# Fitting a nanobody to a TusA family sulfurtransferase

How does a protein grip a surface made mostly of strand and loop? Backbone groups need hydrogen-bond partners at the proper angle, nonpolar side chains need cover from water, and charges are costly to bury. That is the problem posed here by a sulfurtransferase TusA family protein from Sulfolobaceae.

The target sequence: MSSEPLKTREPDDTLDVIGESCPVPEMMAGKKLRKMKAGQVLEVLTDHQPAVDVTLPSLCKNLGYPYAVFKDGDVYKFRILKVG

The starting binder, a 123-residue nanobody: DVQLVESGGGLVQPGGSLRLSCAASGFISSNAVMGWFRQAPGKEREFIGAIVVRGNVPFYAISEKGRFTISRDNSKNTLYLQMNSLRPEDTAVYYCAKADNAGNITIESFAYWGQGTLVTVSS

The predicted pose of the binder on its target:
């Protein structure tokens, strides 16, 4: 099906922030991640390009969490693996 | 500057188990991601799962959940793949791979590959 890591992993939680702009997507993603356990995957649904290109990646880089991005129509599925 | 060498492949009966090893030479950053892929004859390479070195956190493709376990022994610089309940469709060459960091993870992020070890599941 797909050789892409994280694409076929079902998320443990989903954050719907479609229609929201910075800083809402990354702020709410951070809040969700703090409550999650290591090894769990958060999927962030957003249509805001700066969140996908800049702020969510920056959040993940600062936390040391791997991520992947998939597009489904006009919506991005930004998946974040919580580590530690 | 990292070399990856897989071992432990072989012939196994359906329902059996097999443990693959991937010995890494050289430095492995705590930010690295080490993973397992496989390629069956005539098929494209398929992601099995990976482990983030920091925190020793594994993640898996949904199709392999429950049957395969990835672990890493930091002291031996070795990644493992424990495969249980093997089926003929698991027959493939199994590859160990490493990505340098835990950022955006795609198949292209995996820059270092072993030569592979063959696993054959057959009666």
């Amino acid at each position: 099906m797909s050789s892409e890591p994280l694409k076929t992993r079902e998320p443990d939680d989903t954050l719907d922030v479609i229609g929201e702009s910075c800083p809402v997507p990354e702020m709410m993603a951070g809040k969700k991640l703090r409550k999650m356990k290591a090894g769990q995957v958060l999927e962030v649904l957003t249509d805001h390009q700066p969140a996908v290109d800049v702020t969510l990646p920056s959040l993940c880089k600062n936390l040391g969490y791997p991520y992947a991005v998939f597009k489904d129509g006009d919506v991005y599925k930004f998946r974040i693996l919580k580590v530690g | 500057d990292v070399q990856l060498v897989e071992s432990g492949g072989g012939l196994v009966q359906p329902g059996g188990s097999l443990r693959l090893s991937c010995a890494a030479s050289g430095f492995i950053s705590s930010n690295a991601v080490m993973g397992w892929f496989r390629q069956a004859p005539g098929k494209e390479r398929e992601f099995i799962g990976a482990i983030v070195v920091r925190g020793n956190v594994p993640f898996y493709a949904i199709s392999e959940k429950g049957r395969f376990t990835i672990s890493r022994d930091n002291s031996k610089n070795t990644l493992y793949l424990q495969m249980n309940s093997l089926r003929p469709e698991d027959t493939a060459v199994y590859y160990c791979a490493k990505a340098d960091n835990a950022g955006n993870i795609t198949i292209e992020s995996f820059a270092y590959w072993g030569q592979g070890t063959l696993v054959t599941v057959s009666s």

All structures here, and all verdicts on binding, are computed rather than measured. Numbering runs sequentially along each chain and follows no antibody scheme. Each variant is built on and compared with the best design so far, called the working design.

## 1. Positions 52 and 57

Problem: In the binder's CDR2 loop, Val52 rests on target Pro66 and Val83, and Val57 on Val83. Do valine 52 to isoleucine and valine 57 to methionine make a better or worse binder?

Solution: Neither; predicted binding is comparable, so both valines stay. Ile52 meets target Leu81 and Val83, while Met57 moves to Ala38 and Gly39, apparently trading one set of nonpolar contacts for another.

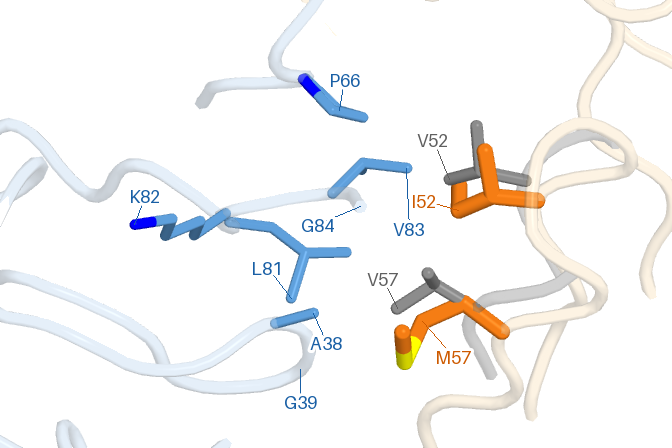
Valine 52 to isoleucine and valine 57 to methionine near target Gly39, Leu81 and Val83, with old side chains gray, new ones orange and target residues blue. The close-ups each come from a single predicted structure, whose polar contacts are dashed; the discussion ignores those that don't recur across predictions.

## 2. Positions 52 and 107

Problem: Val52 covers target Pro66 and Val83, while Ile107 in CDR3 touches target Glu4 and bonds to it through its backbone. Which way do valine 52 to glutamine and isoleucine 107 to valine shift affinity?

Solution: Downward; predicted affinity drops. No reliable binding arrangement emerges. A polar amide may suit the nonpolar patch poorly, but either substitution could be responsible.

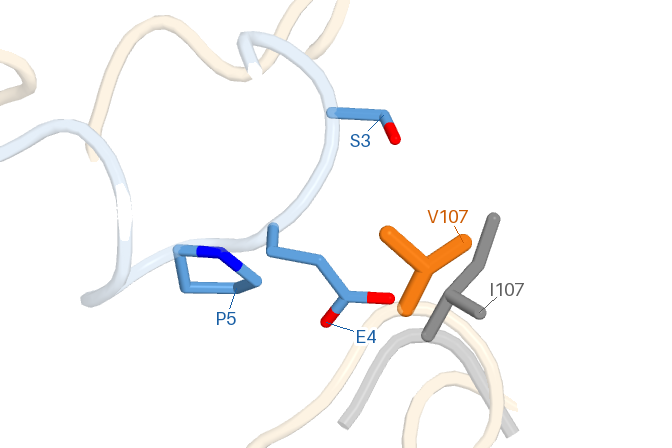
Isoleucine 107 to valine beside target Ser3, Glu4 and Pro5.

## 3. Positions 54, 103 and 104

Problem: Arg54 hydrogen-bonds to the backbone of target Leu63 and Gly64. Gly103 pairs backbones with target Tyr67, which Asn104 also touches. Do arginine 54 to methionine, glycine 103 to lysine and asparagine 104 to tyrosine improve or worsen binding?

Solution: They worsen predicted binding greatly, leaving the complex uncertain. Methionine cannot replace arginine's hydrogen bonds, though that is only one possible cause.

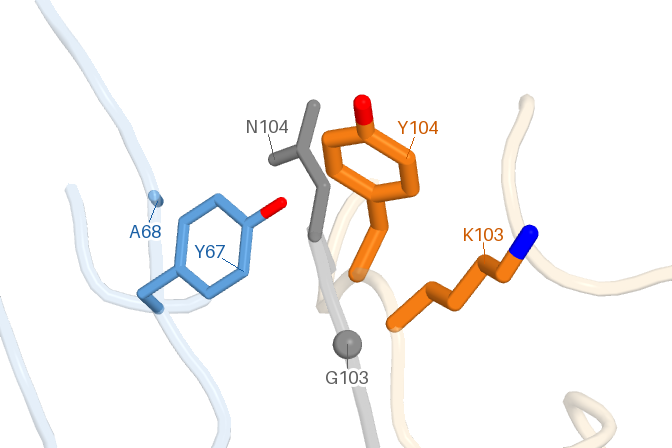
Glycine 103 to lysine and asparagine 104 to tyrosine, laid onto the earlier design's pose near target Tyr67 and Ala68.

## 4. Positions 54 and 105

Problem: Arg54 bonds to target backbone, while Ile105 lies against target Pro5 and pairs backbones with Tyr67. Is the binder better or worse with arginine 54 to leucine and isoleucine 105 to phenylalanine?

Solution: Worse, by prediction, and it cannot be placed with confidence. Lost hydrogen bonds, a bulky ring or both may be responsible.

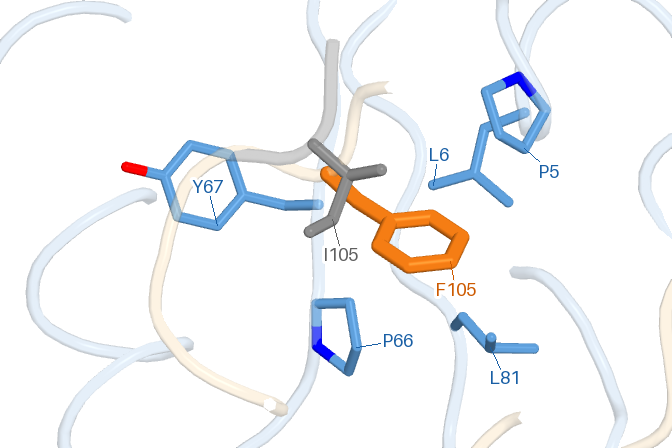
Isoleucine 105 to phenylalanine among target Pro5, Leu6, Pro66 and Tyr67.

## 5. Position 105

Problem: Where does isoleucine 105 to tyrosine alone, at that contact with target Pro5 and Tyr67, send affinity?

Solution: Sharply downward, the prediction says. There is no dependable structure to inspect, but a large aromatic ring plausibly crowds the backbone pairing.

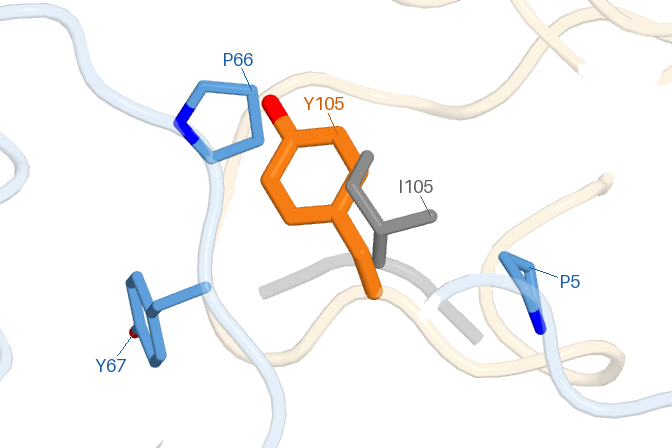
Isoleucine 105 to tyrosine near target Pro5, Pro66 and Tyr67.

## 6. Position 104

Problem: Asn104 leans on target Tyr67. Does asparagine 104 to phenylalanine help or hurt binding?

Solution: Neither; it is predicted to be neutral and is not kept. The ring touches target Ala68 as well as Tyr67, suggesting room for bulk but little reward for it.

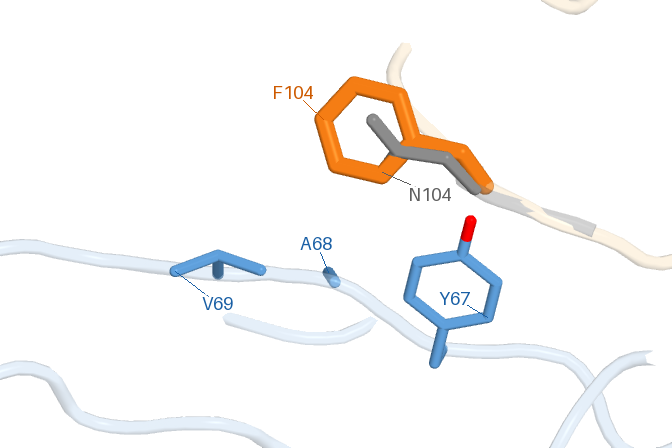
Asparagine 104 to phenylalanine beside target Tyr67, Ala68 and Val69.

## 7. Positions 52 and 103

Problem: Val52 contacts target Pro66 and Val83, and Gly103 bonds to target Tyr67. Do valine 52 to proline and glycine 103 to glutamate give a better or worse binder?

Solution: A worse one is predicted, with no trustworthy geometry. Proline removes a backbone hydrogen-bond donor and glutamate adds charge, and either might disturb the fit.

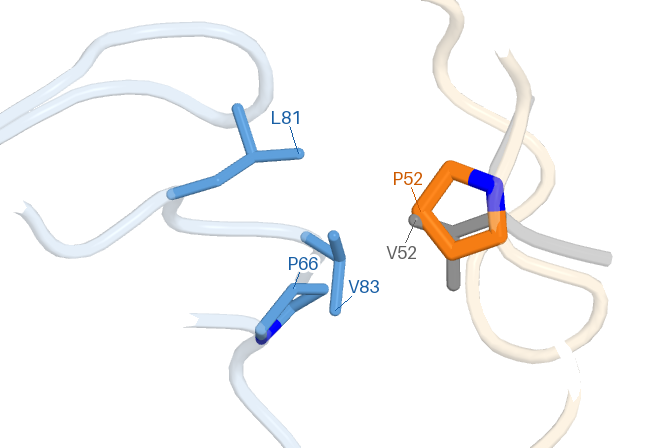
Valine 52 to proline near target Pro66, Leu81 and Val83.

## 8. Positions 102, 103 and 106

Problem: Ala102 touches target Pro66, Gly103 pairs with target Tyr67, and Thr106 grazes target Glu4 and Pro5. How does affinity move with alanine 102 to valine, glycine 103 to leucine and threonine 106 to asparagine?

Solution: Upward, as computed, and all three enter the working design. Leu103 keeps the backbone bond and lies against target Lys61, Pro66 and Tyr67. Val102 has no stable contact, Asn106 still only grazes, and binder Phe47 gains a backbone bond with target Ser2. Added packing may help, but no single substitution can take credit.

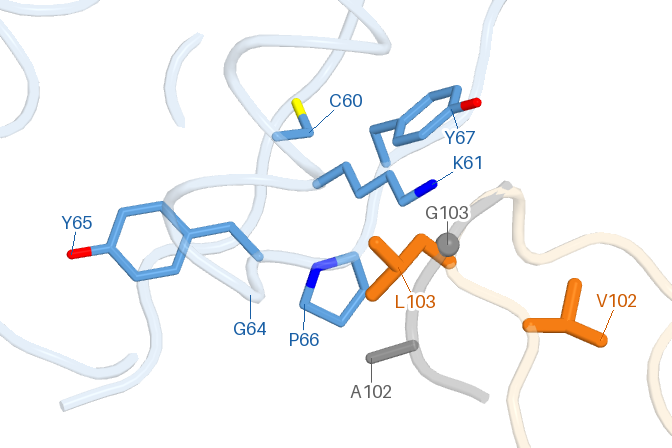
Alanine 102 to valine and glycine 103 to leucine near target Lys61, Pro66 and Tyr67.

## 9. Position 34

Problem: Met34 in CDR1 makes no lasting contact with the target. Does methionine 34 to glutamate improve or worsen binding?

Solution: It improves predicted binding and is carried forward. Glu34 does not engage the target either, so contacts do not explain the gain.

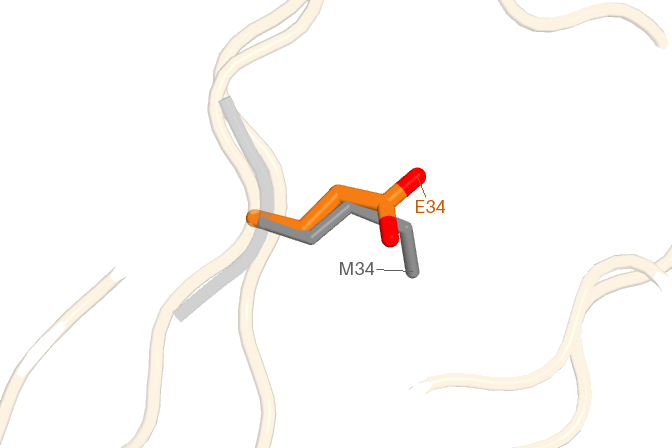
Methionine 34 to glutamate, with no target residue close enough to draw.

## 10. Positions 104 and 110

Problem: Asn104 touches target Tyr67, and Phe110 rests on target Pro5. Do asparagine 104 to lysine and phenylalanine 110 to glutamate leave a better or worse binder?

Solution: A far worse one in the prediction, with its placement unresolved. Aromatic rings stack well on proline, so losing Phe110 may matter, though the lysine could contribute.

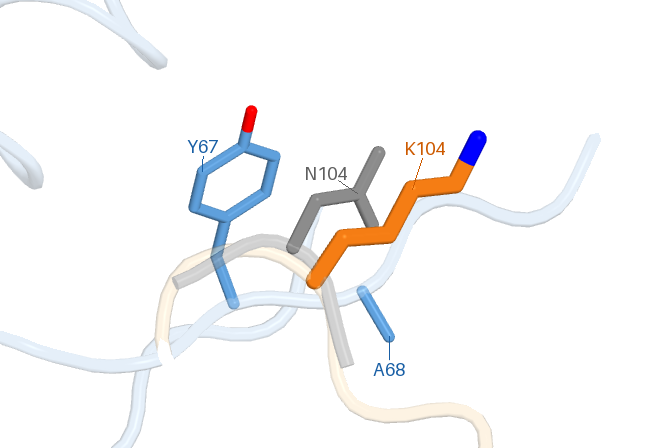
Asparagine 104 to lysine beside target Tyr67 and Ala68.

## 11. Positions 103, 104 and 107

Problem: Leu103 covers target Lys61, Pro66 and Tyr67, Asn104 shares Tyr67, and Ile107 meets target Ser3 and Glu4. Which way does affinity go with leucine 103 to glutamate, asparagine 104 to aspartate and isoleucine 107 to valine?

Solution: Predicted affinity falls steeply, and no convincing complex forms. Two adjacent acids may be costly to pull out of water, and the shorter valine may pack less well.

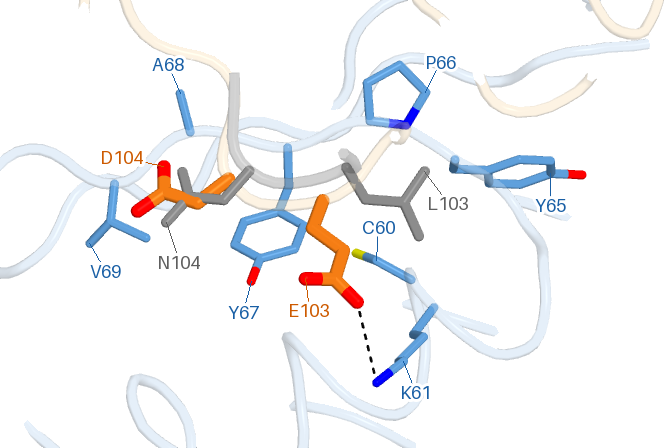
Leucine 103 to glutamate and asparagine 104 to aspartate near target Lys61, Tyr67 and Ala68.

## 12. Position 57

Problem: Val57 now touches target Ala38 and Val83. Does valine 57 to leucine strengthen or weaken binding?

Solution: It strengthens modelled binding and joins the working design. Leu57 spans target Gly39, Leu81 and Val83, so its extra reach probably suits this nonpolar patch. Elsewhere, binder Asn106 gains a hydrogen bond to target Glu4, and binder Ile105 shifts from target Pro5 to Leu6 and Pro66.

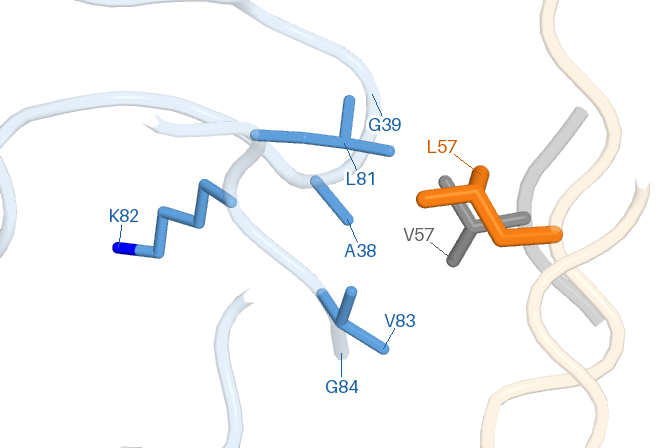
Valine 57 to leucine against target Gly39, Leu81 and Val83.

## 13. Positions 54 and 105

Problem: Arg54 bonds to target Gly64, while Ile105 contacts target Leu6, Pro66 and Tyr67. Do arginine 54 to serine and isoleucine 105 to leucine make the binder better or worse?

Solution: Much worse, as modelled. Ser54 loses hold of the target, while Leu105 keeps the Tyr67 bond and touches target Pro5 and Pro66. Binder Val52, Leu57 and Ile62 also lose some packing, suggesting a wider loosening that either substitution could cause.

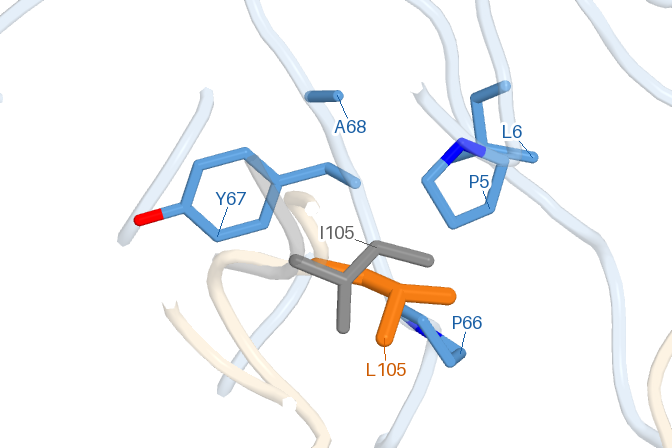
Isoleucine 105 to leucine among target Pro5, Leu6, Pro66 and Tyr67.

## 14. Positions 103, 106 and 109

Problem: Leu103 covers target Lys61, Gly64, Pro66 and Tyr67. Asn106 bonds to target Glu4 and Val69, and Ser109 has no regular partner. Where do leucine 103 to glutamate, asparagine 106 to alanine and serine 109 to glutamate take affinity?

Solution: Far downward, by computation. Glu103 still meets target Lys61 and Tyr67 but leaves Gly64 and Pro66, and Ala106 loses asparagine's hydrogen bonds. Both losses may contribute.

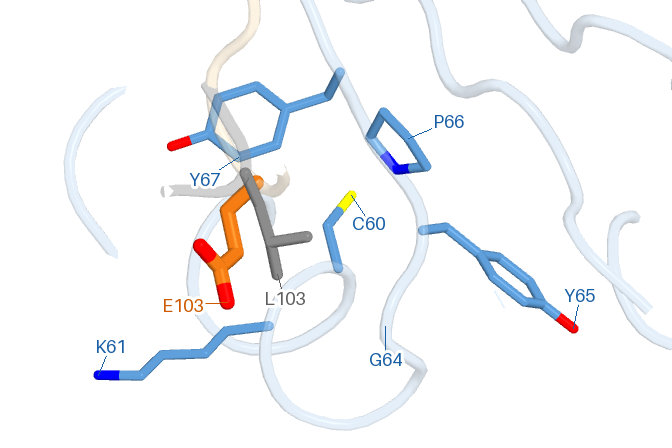
Leucine 103 to glutamate near target Lys61, Gly64, Pro66 and Tyr67.

## 15. Position 108

Problem: Glu108 sits close to target Glu4, another negative charge. Does glutamate 108 to aspartate improve or worsen binding?

Solution: It worsens predicted binding. The shorter Asp108 has no consistent target contact, which might have been expected to ease repulsion. The contacts leave this result unexplained.

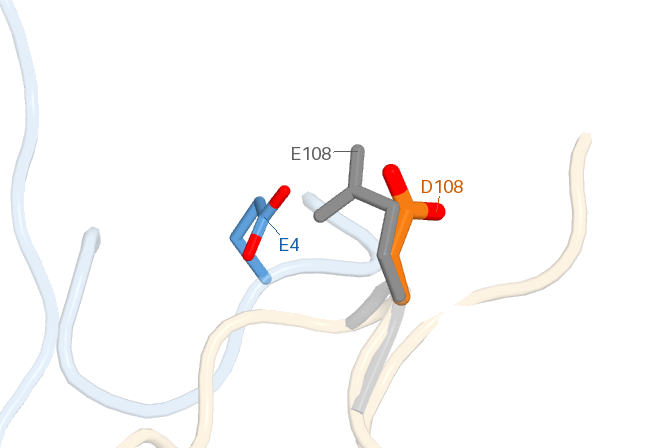
Glutamate 108 to aspartate near target Glu4.

## 16. Positions 55 and 103

Problem: Gly55 just brushes target Val83, while Leu103 lies across target Lys61, Gly64, Pro66 and Tyr67. Do glycine 55 to alanine and leucine 103 to glycine yield a better or worse binder?

Solution: A better one is predicted, and both are kept. Ala55 still only brushes Val83, and Gly103 retains just the Tyr67 backbone bond. Binder Val102, however, now settles onto target Gly64, Tyr65 and Pro66. Removing leucine may make room for its neighbor, although alanine's part cannot be separated.

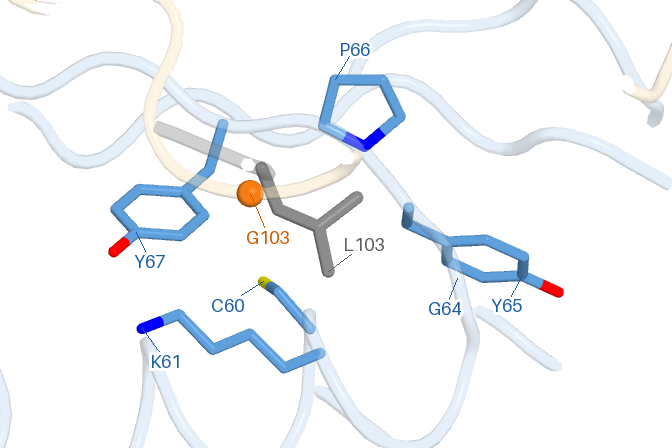
Leucine 103 to glycine near target Lys61, Gly64, Tyr65, Pro66 and Tyr67.

## 17. Positions 28 and 57

Problem: Ile28 in CDR1 has no stable target contact, and Leu57 touches target Gly39 and Val83. Which way do isoleucine 28 to threonine and leucine 57 to threonine push affinity?

Solution: Downward; affinity is expected to drop. Thr57 reaches only Val83, and Thr28 remains unengaged. A shorter, more polar residue at 57 probably covers the patch less well, though an indirect effect from 28 is possible.

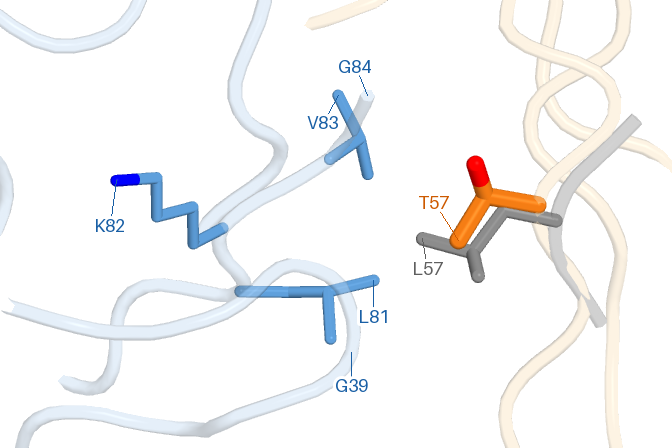
Leucine 57 to threonine beside target Gly39, Leu81 and Val83.

## 18. Position 103

Problem: Gly103 holds target Tyr67 through backbone alone. Does glycine 103 to glutamate help or hurt binding?

Solution: It hurts predicted binding badly. Glu103 keeps that bond and even forms a salt bridge with target Lys61. However, binder Val102 loses target Gly64, and target Glu4 loses its packing with binder Phe47 and its hydrogen bond from Asn106. The ion pair apparently cannot repay the disturbed fit and the cost of shedding water.

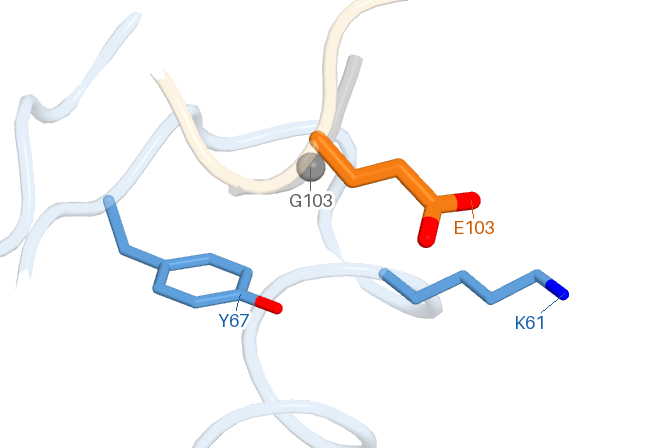
Glycine 103 to glutamate beside target Lys61 and Tyr67.

## 19. Position 52

Problem: Val52 sits on target Pro66 and Val83. Does valine 52 to serine make a better or worse binder?

Solution: A far worse one, by prediction. Ser52 keeps Val83 but loses Pro66, and binder Leu57 and Val102 each give up some packing. Despite new contacts elsewhere, a small hydroxyl side chain seems a poor replacement for valine's nonpolar bulk.

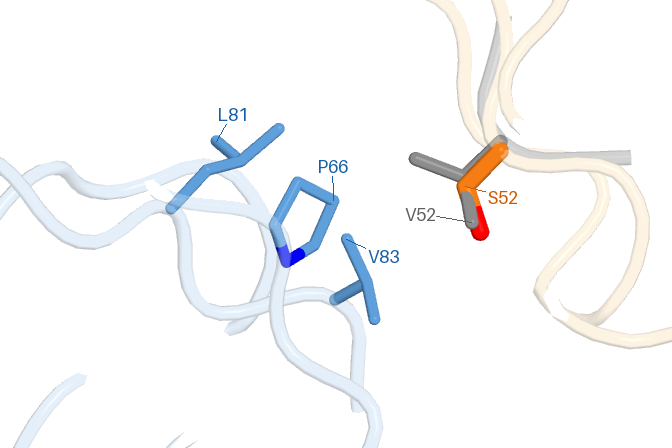
Valine 52 to serine near target Pro66, Leu81 and Val83.

## What this target wants

The best design is variant 16, predicted to bind far better than the start, with a confidently modelled interface. It carries methionine 34 to glutamate, glycine 55 to alanine, valine 57 to leucine, alanine 102 to valine and threonine 106 to asparagine.

Its sequence: DVQLVESGGGLVQPGGSLRLSCAASGFISSNAVEGWFRQAPGKEREFIGAIVVRANLPFYAISEKGRFTISRDNSKNTLYLQMNSLRPEDTAVYYCAKADNVGNINIESFAYWGQGTLVTVSS

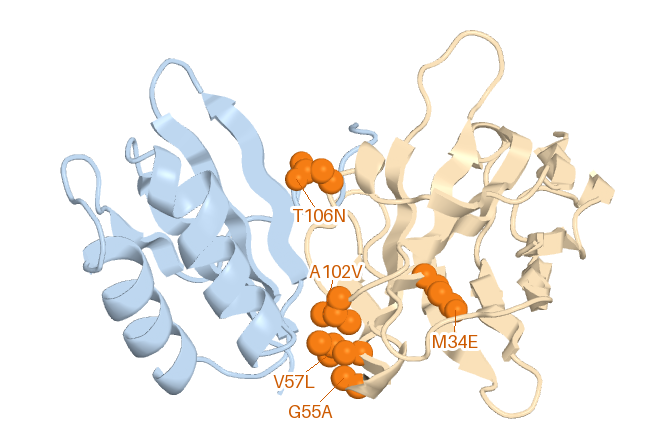
The whole final complex, with the target pale blue, the binder pale orange and side chains that differ from the start as orange spheres.

The predictions favor backbone pairing surrounded by well-fitted nonpolar side chains. Binder Gly103 and Ile105 hydrogen-bond to the backbone of target Tyr67, while binder Val52, Val102 and Ile105 gather around target Pro66. Leucine at 57 extends that cover to target Gly39 and Val83.

The target's N-terminal stretch is held by framework residues Glu46, Phe47, Phe59 and Ile62, together with Ile107, Phe110 and the hydrogen-bonding amide of Asn106 in CDR3. Glutamate is favored at binder positions 34 and 108 for reasons the contacts do not reveal, and 104 accepts phenylalanine without benefit.

The predictions argue against serine at 52, tyrosine at 105 and glutamate at 103, even with a salt bridge on offer. They also favor keeping Arg54, Ile107 and Phe110, though less certainly, since those were only replaced alongside other residues.